The starting design was an 85-residue minibinder directed at the vitamin B12 dependent methionine synthase of Methanonatronarchaeia.

Target sequence, possibly one domain of the enzyme: MKHVLDLPEVYQDIDVELDVDRVVEGPPFTKWVQNEETENRVREIIEEHRERVFSLVEPRSVQRVLSRDGSGIEGYSPPEGLLESDYLAVGVVTIGREIYENPVRSKVDSGEERMSLDLLVVDALENIILDKALREVALEIKELAGDSGFNTTRVVPPGSGRVDWGVENQEFIFQHVDAGQIGVKLESTNAITPQKTLSFVMGLGSEIKDITDIFSCRGCPRMDCPYRAE

Starting binder: SDFDRIAQDIRAESDLINILADEIREKAKKEDIDKKIVKRFLSALKRYNKLFNKIESKGLFHDKKKIKELDKIETELYNDINKLQ

Modelled complex:
Amino acid sequence: MKHVLDLPEVYQDIDVELDVDRVVEGPPFTKWVQNEETENRVREIIEEHRERVFSLVEPRSVQRVLSRDGSGIEGYSPPEGLLESDYLAVGVVTIGREIYENPVRSKVDSGEERMSLDLLVVDALENIILDKALREVALEIKELAGDSGFNTTRVVPPGSGRVDWGVENQEFIFQHVDAGQIGVKLESTNAITPQKTLSFVMGLGSEIKDITDIFSCRGCPRMDCPYRAE
Amino acid sequence: SDFDRIAQDIRAESDLINILADEIREKAKKEDIDKKIVKRFLSALKRYNKLFNKIESKGLFHDKKKIKELDKIETELYNDINKLQ
Repeated sequence: MKHVLDLPEVYQDIDVELDVDRVVEGPPFTKWVQNEETENRVREIIEEHRERVFSLVEPRSVQRVLSRDGSGIEGYSPPEGLLESDYLAVGVVTIGREIYENPVRSKVDSGEERMSLDLLVVDALENIILDKALREVALEIKELAGDSGFNTTRVVPPGSGRVDWGVENQEFIFQHVDAGQIGVKLESTNAITPQKTLSFVMGLGSEIKDITDIFSCRGCPRMDCPYRAE
Repeated sequence: SDFDRIAQDIRAESDLINILADEIREKAKKEDIDKKIVKRFLSALKRYNKLFNKIESKGLFHDKKKIKELDKIETELYNDINKLQ
């Protein structure tokens, strides 16, 4: 039982597709779009930039399955579902370097220039692509787990705001995967380079409660989460 | 990582509001626009920006009371934006 899942170490070229109507009808645009004028402007910006954004992103991931016992995860005070798991699938997902290195954004953050609507929409689009890439990897892990007779927890991305597991706990994940294979580095300050990068953990086990919708808030113990849909 | 989705969303909302506010100021220079609503909007905007700056500088993005207060002012701002666009 040395191979828990038939999981590749790296996924190159993760397939992410965007439906502009679905994108505009989802977060964050559902809050931003208060009228038809703003909706039309957002749609126009997305259509103008989507080809360039897709030509620049390189959605890819590195992941690994490890035994939960002896992993050291208890030292990071994880959500309870992970402590009950026999194995942990850990990983890092990125969309690449060039799109996240936006010098205009740096100047906006410092107050040297004003934020433009184009930049705001493109930044949101990048986040949506990153979220979809994570979703594709996590769904593949769920499928492989089911094929091997394992139940899974929900996906747990430290610092996402959807779980009570702060971003500092991503150090655990980086200790167990070679993120350098996908050009990702965790800095001593807990900053990730490139910035459009997420880390995640999923618990696996034959005896744990099976979470069918691994992105649902329903099984999350944090009832006061601002992103809770249920 | 510095990736905090809640804080990112709130910052993005603040950015959008200030983008729209700049456009309203430019429109007010060039067109016959309801000056009473513009004045009300700019007053609410000052309160919004003051509260947002406090939230950001003190790291209060997860303080439910402060965020609820910010959302209330935000609703006022969007109502006026819809009338001024």

Binder helix 1 supplied most of the interface. Its A12, L16 and I19 lay against a patch formed by target W32, M115, S116 and L120, while R5, E13, D22 and E23 made salt bridges with target D131, K31, R114 and R41, respectively. On helix 3, D71 and E74 also paired with target K31, and Y78, N82 and Q85 met target Q34, N35 and E37.

All structures and mutational effects were computed by prediction, not measured. Each round modified the best design so far, called the template. Residues belong to the binder unless marked as the target's.

## Round 1

Introducing R5L/D9T/Y78P/N82V greatly decreased predicted affinity. The variant could not be placed reliably, so its contacts were unknown. Leucine could not reproduce R5's salt bridge with target D131, nor valine N82's hydrogen bond to target N35, and proline probably distorted helix 3.

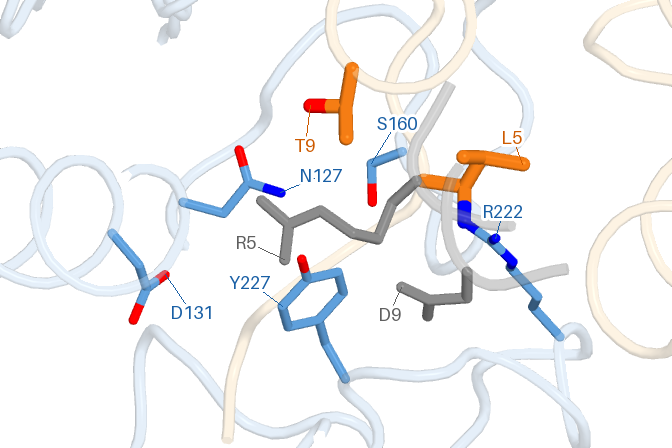
R5L and D9T (old side chains gray, new orange) near target D131 and Y227 (blue). Only one of the repeated predictions is pictured each time, with dashes for its possible hydrogen bonds; the text follows the consensus of the predictions, so the two can differ.

## Round 2

The D2G/L20F/I81W/Q85S variant was predicted to be a much improved binder and became the template. In the N-terminal loop, G2 gained a backbone hydrogen bond with target N190, perhaps through glycine's flexibility. F20 and W81 brought aromatic bulk near target T38, though with only glancing contact, and S85 gave up a hydrogen bond to target N35. No single mutation could be credited.

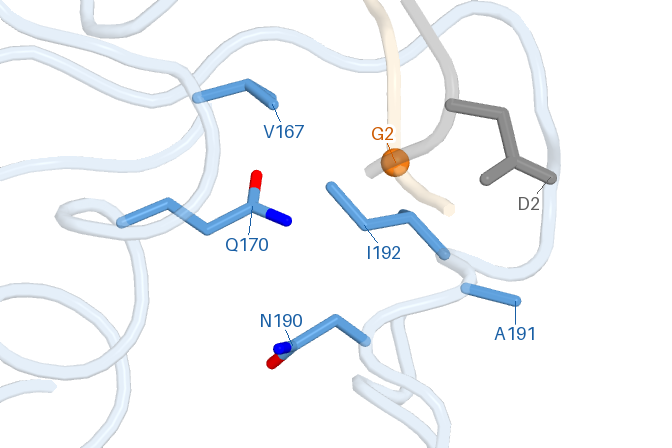
D2G near target N190 and A191.

## Round 3

As a result of S1D/L16A, much predicted affinity was lost. Position 1 remained peripheral. A16 still met target W32 but no longer reached target L120, and E13 lost its salt bridge. Alanine probably left the hydrophobic centre of the interface underfilled.

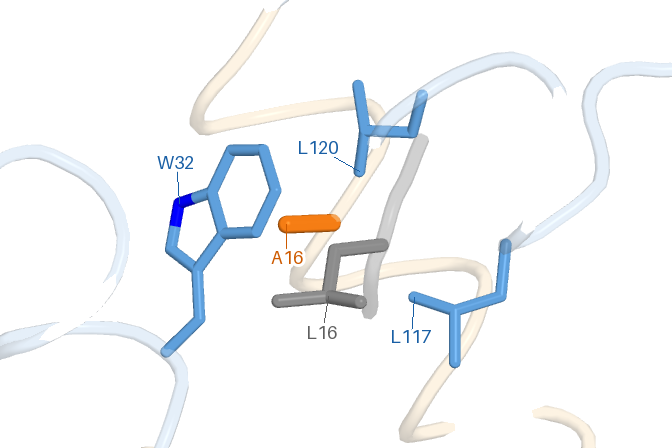
L16A near target W32, L117 and L120.

## Round 4

With E13D/D15Y/I19W/E23I, modelled affinity fell steeply, and no dependable pose emerged. These helix 1 mutations shortened the acid paired with target K31, removed the one paired with target R41, and put two large rings where target M115 had packed. Weaker charge pairing and crowding were both plausible causes.

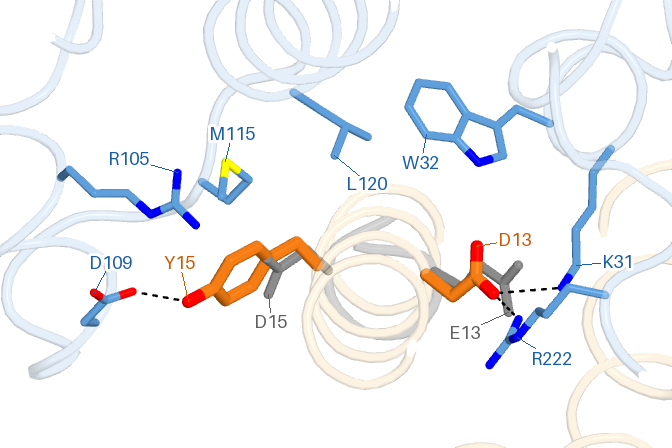
D15Y and E13D near target K31, M115 and L120.

## Round 5

Introducing S1I/F3L/R5Y/D9I decreased expected affinity. F3 had rested against target L130, T197 and L198, whereas L3 only grazed target V167. Y5 touched target S160 but lacked arginine's salt bridge to target D131 and backbone bond to target G159. These losses seemed the likeliest causes, since I9 retained contact with target Y227.

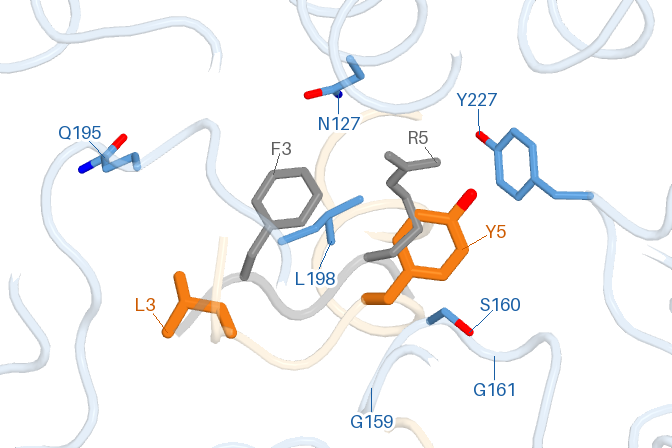
F3L and R5Y near target G159, S160 and L198.

## Round 6

The G2S/D9I/E13M/E74W variant was computed to be an impaired binder. M13 and W74 lay against target K31 but could not pair with its charge, and S2 lost the backbone bond to target N190. New hydrogen bonds from Y78 to the target backbone apparently did not compensate.

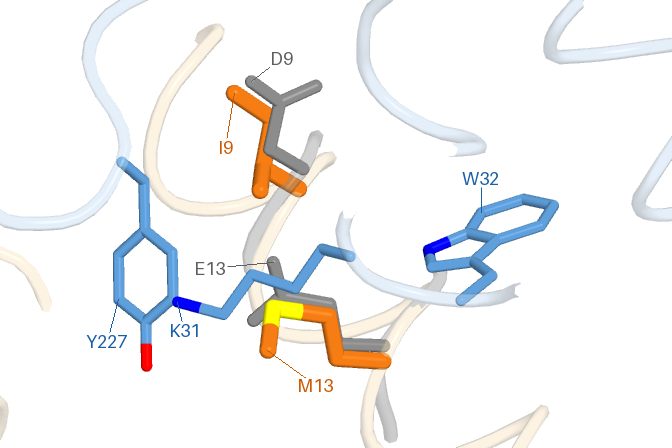
E13M and D9I near target K31 and Y227.

## Round 7

As a result of I19T/D71W, predicted affinity was lost. The smaller, more polar T19 gave up close packing against target M115 and S116. W71 exchanged a salt bridge with target K31 for contact with target P226. Either change could have been responsible.

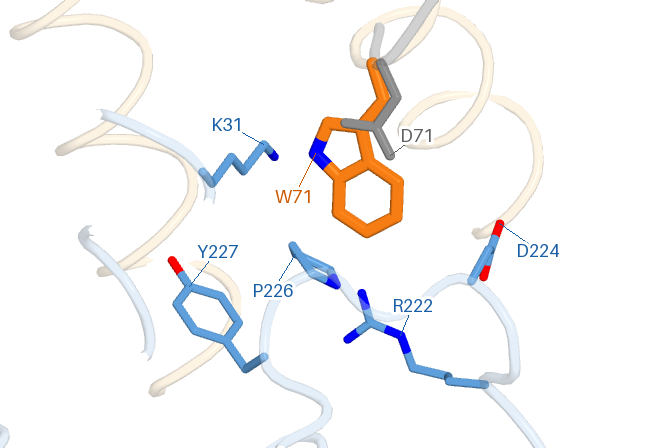
D71W near target K31 and P226.

## Round 8

With I6L/L16W/E74Y/Y78Q, modelled affinity held, and the template was retained. W16 extended leucine's contacts to target V33, T38, V42 and L117, and L6, W16 and Q78 each hydrogen-bonded to the target backbone. The loss of E74's salt bridge may have offset these additions.

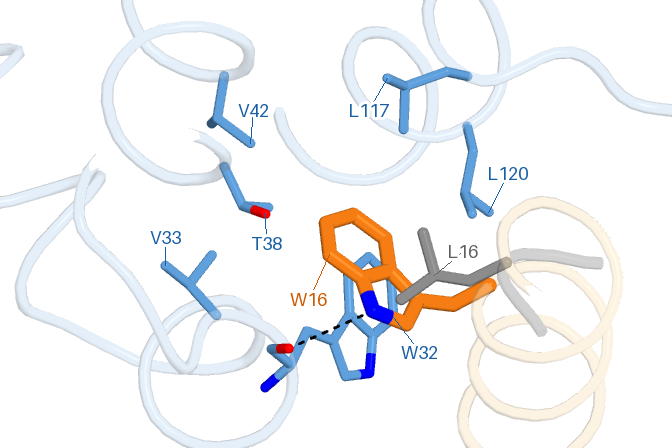
L16W among target W32, V33, T38, V42, L117 and L120.

## Round 9

Introducing S1D/E13F lowered predicted affinity. The binder adopted a different pose, with D1 making no lasting contact and F13 against target S116 and L120. E13 had bonded to target K31 and Y227, so its polar contacts may have helped orient helix 1.

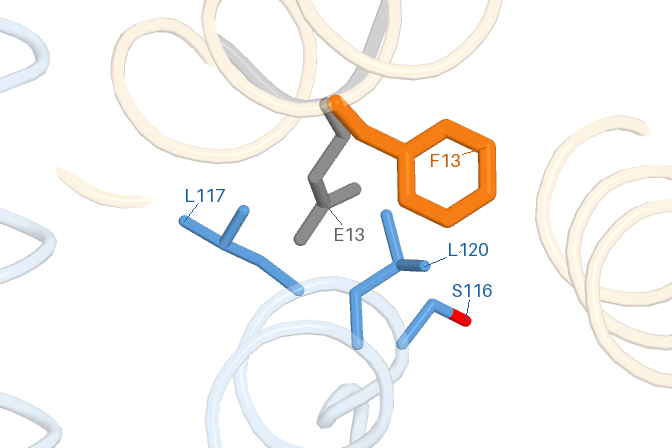
E13F near target S116 and L120, with the old binder laid onto the new pose.

## Round 10

The Q8F/D71G variant was predicted to bind less well. F8 packed against target N127, which glutamine had only brushed, but G71 lost the salt bridge to target K31. Glycine may also have destabilized helix 3.

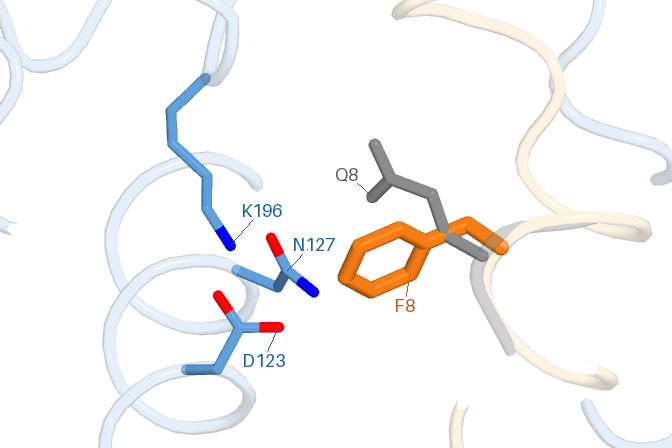
Q8F near target D123 and N127.

## Round 11

D4H/D22W/D71H/N82T cost a large share of the expected affinity, and the pose became uncertain. The template's D22 and D71 had paired with target R114 and K31, and N82 had bonded to target N35. Replacing polar anchors on both helices together probably contributed.

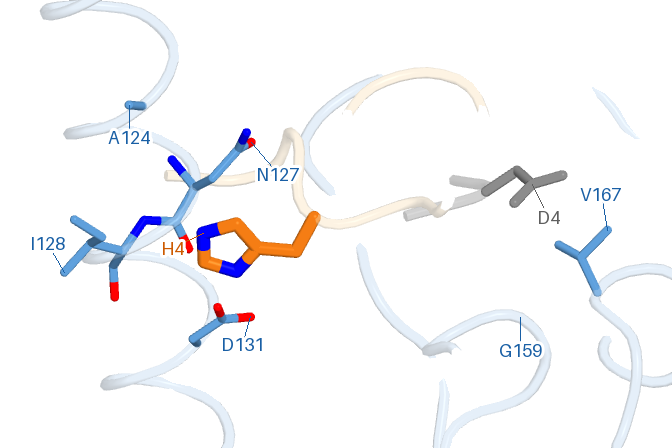
D4H near target G159 and V167, with the variant laid onto the template's pose.

## Round 12

As a result of Y78N/W81Q, computed affinity decreased sharply. No reliable placement was obtained. In the template, Y78 rested on target Q34 and W81 lightly touched target N35, T38 and R41. These modest contacts did not explain so large an effect, though the rings may also have supported the binder's fold.

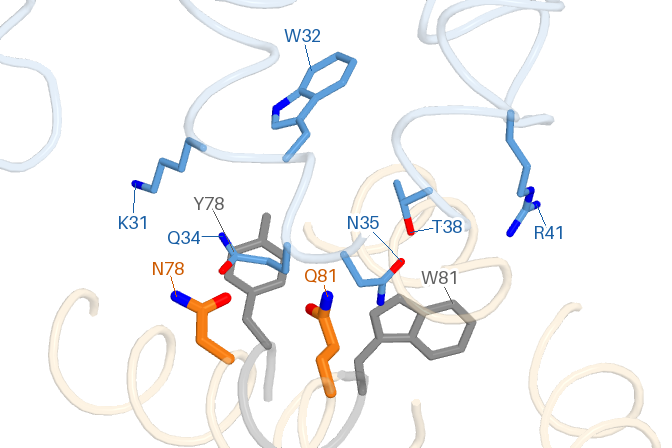
Y78N and W81Q near target Q34, N35 and T38, with the variant laid onto the template's pose.

## Round 13

Introducing G2N/F3Y left predicted affinity essentially unchanged, and neither mutation was kept. N2 lost the backbone bond to target N190, and Y3 lay against target Q195 instead of target L130, T197 and L198. This loop appeared to tolerate more than one arrangement.

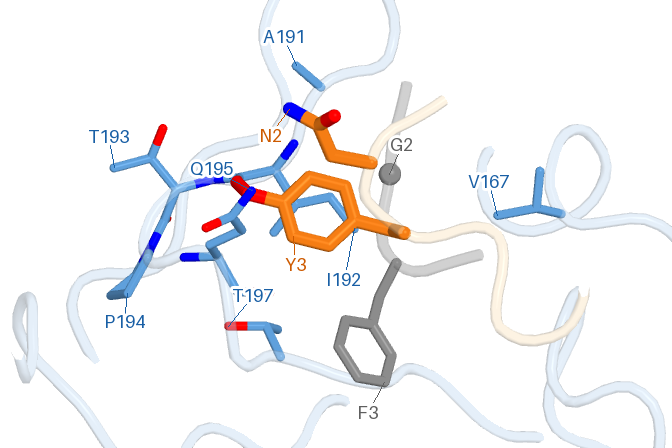
F3Y and G2N near target Q195 and T197.

## Round 14

The D9L/D15Y/L16W/D71E variant was modelled as an equivalent binder and was not adopted. W16 again made broad contacts, L9 added target P226, and Y15 stayed against target M115 and L120. However, E71 made no salt bridge and N82 lost its hydrogen bond, so gains and losses may have cancelled.

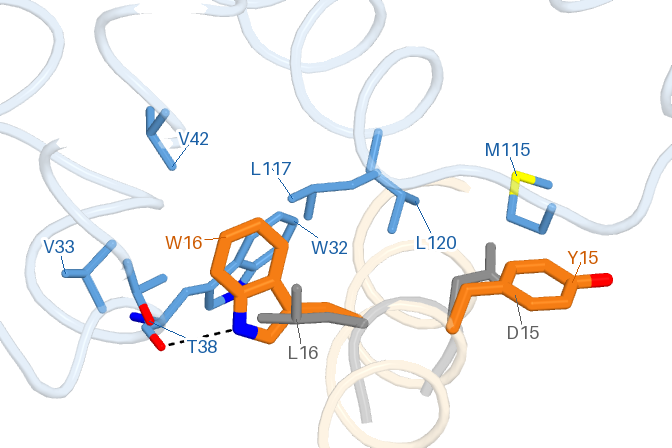
L16W and D15Y near target W32, M115 and L120.

## Round 15

As a result of I6R/Q8H, predicted affinity was gained, and this variant became the template. H8 hydrogen-bonded to target D123 and N127, where glutamine had made little contact. Position 6 moved from target G161 to target R222, an electrostatically unfavorable neighbor for arginine. D9, A12 and L16 gained packing on target P27, P28 and F29, respectively, while E13 and E74 lost their salt bridges. The new bonds and packing presumably outweighed these costs, but neither mutation was tested alone.

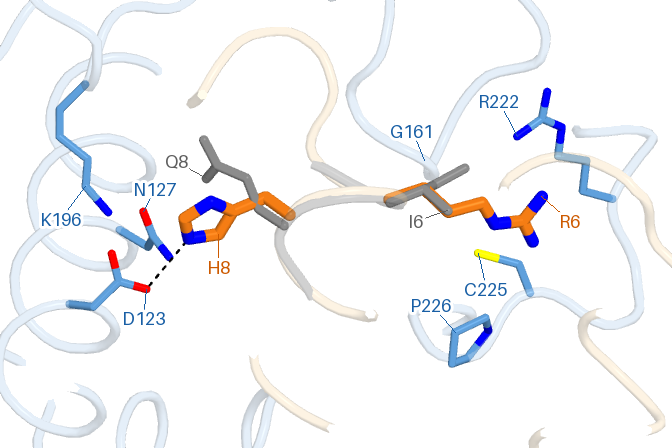
I6R and Q8H near target D123, N127 and R222.

## Round 16

With D9E/D71I, expected affinity decreased. The longer E9 paired with target R162 in place of aspartate's contacts with target P27 and Y227, and I71 lost the salt bridge to target K31. Hydrogen bonds from H62 and E74 also disappeared, probably more than one new charge pair could repay.

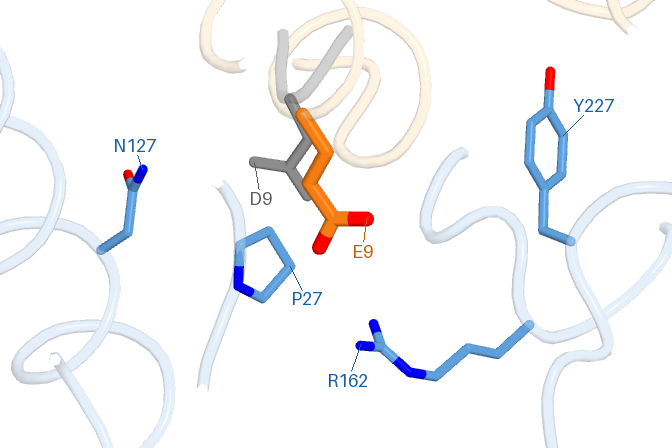
D9E near target P27, R162 and Y227.

## Round 17

Introducing S1N/R6Y reduced predicted affinity. N1 remained peripheral. Y6 removed the like-charge contact with target R222 and gained a backbone bond to target G159, but the binder's packing on target P27, P28 and F29 vanished, and D71 approached the acidic target D224. R6 may therefore have mattered through how it seated helix 1.

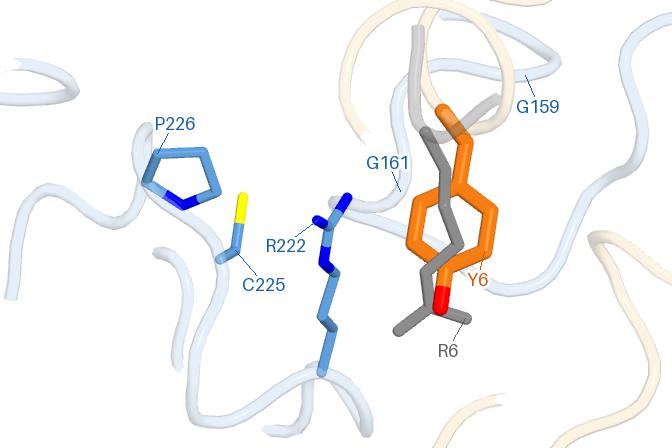
R6Y near target G159, G161 and R222.

## The best design and what the target favored

The best design came from round 15 and carried D2G/I6R/Q8H/L20F/I81W/Q85S. It was predicted to bind far better than the start, with a confidently modelled interface.

Final binder: SGFDRRAHDIRAESDLINIFADEIREKAKKEDIDKKIVKRFLSALKRYNKLFNKIESKGLFHDKKKIKELDKIETELYNDWNKLS

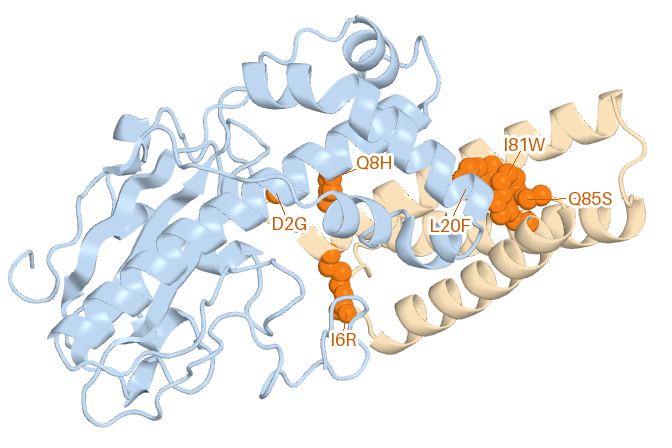
The final complex, with the target pale blue, the binder pale orange and side chains that differ from the start as orange spheres.

The predictions favored a hydrophobic centre around target W32 and L120, supplied by L16, I17, I19, F20, L77, Y78 and W81. Position 16 suited leucine and tolerated tryptophan. Position 3 suited an aromatic ring, with F3 finally nestled among target V167, F174, I192 and L198.

Around this centre, they favored matched polar groups: R5 for target D131, H8 for target D123 and N127, D9 for target Y227, N82 for target N35, and acids at 22, 23 and 71 for target R114, R41 and K31. R6, alongside H8, was favored despite its positively charged neighbor.

Because mutations always came in groups, individual preferences remained inferences. The predictions argued against shrinking L16, replacing both Y78 and W81 with smaller polar residues, putting proline or glycine in helix 3, substituting E13, or removing several salt bridges together. Added bulk and extra contacts did not reliably raise predicted affinity.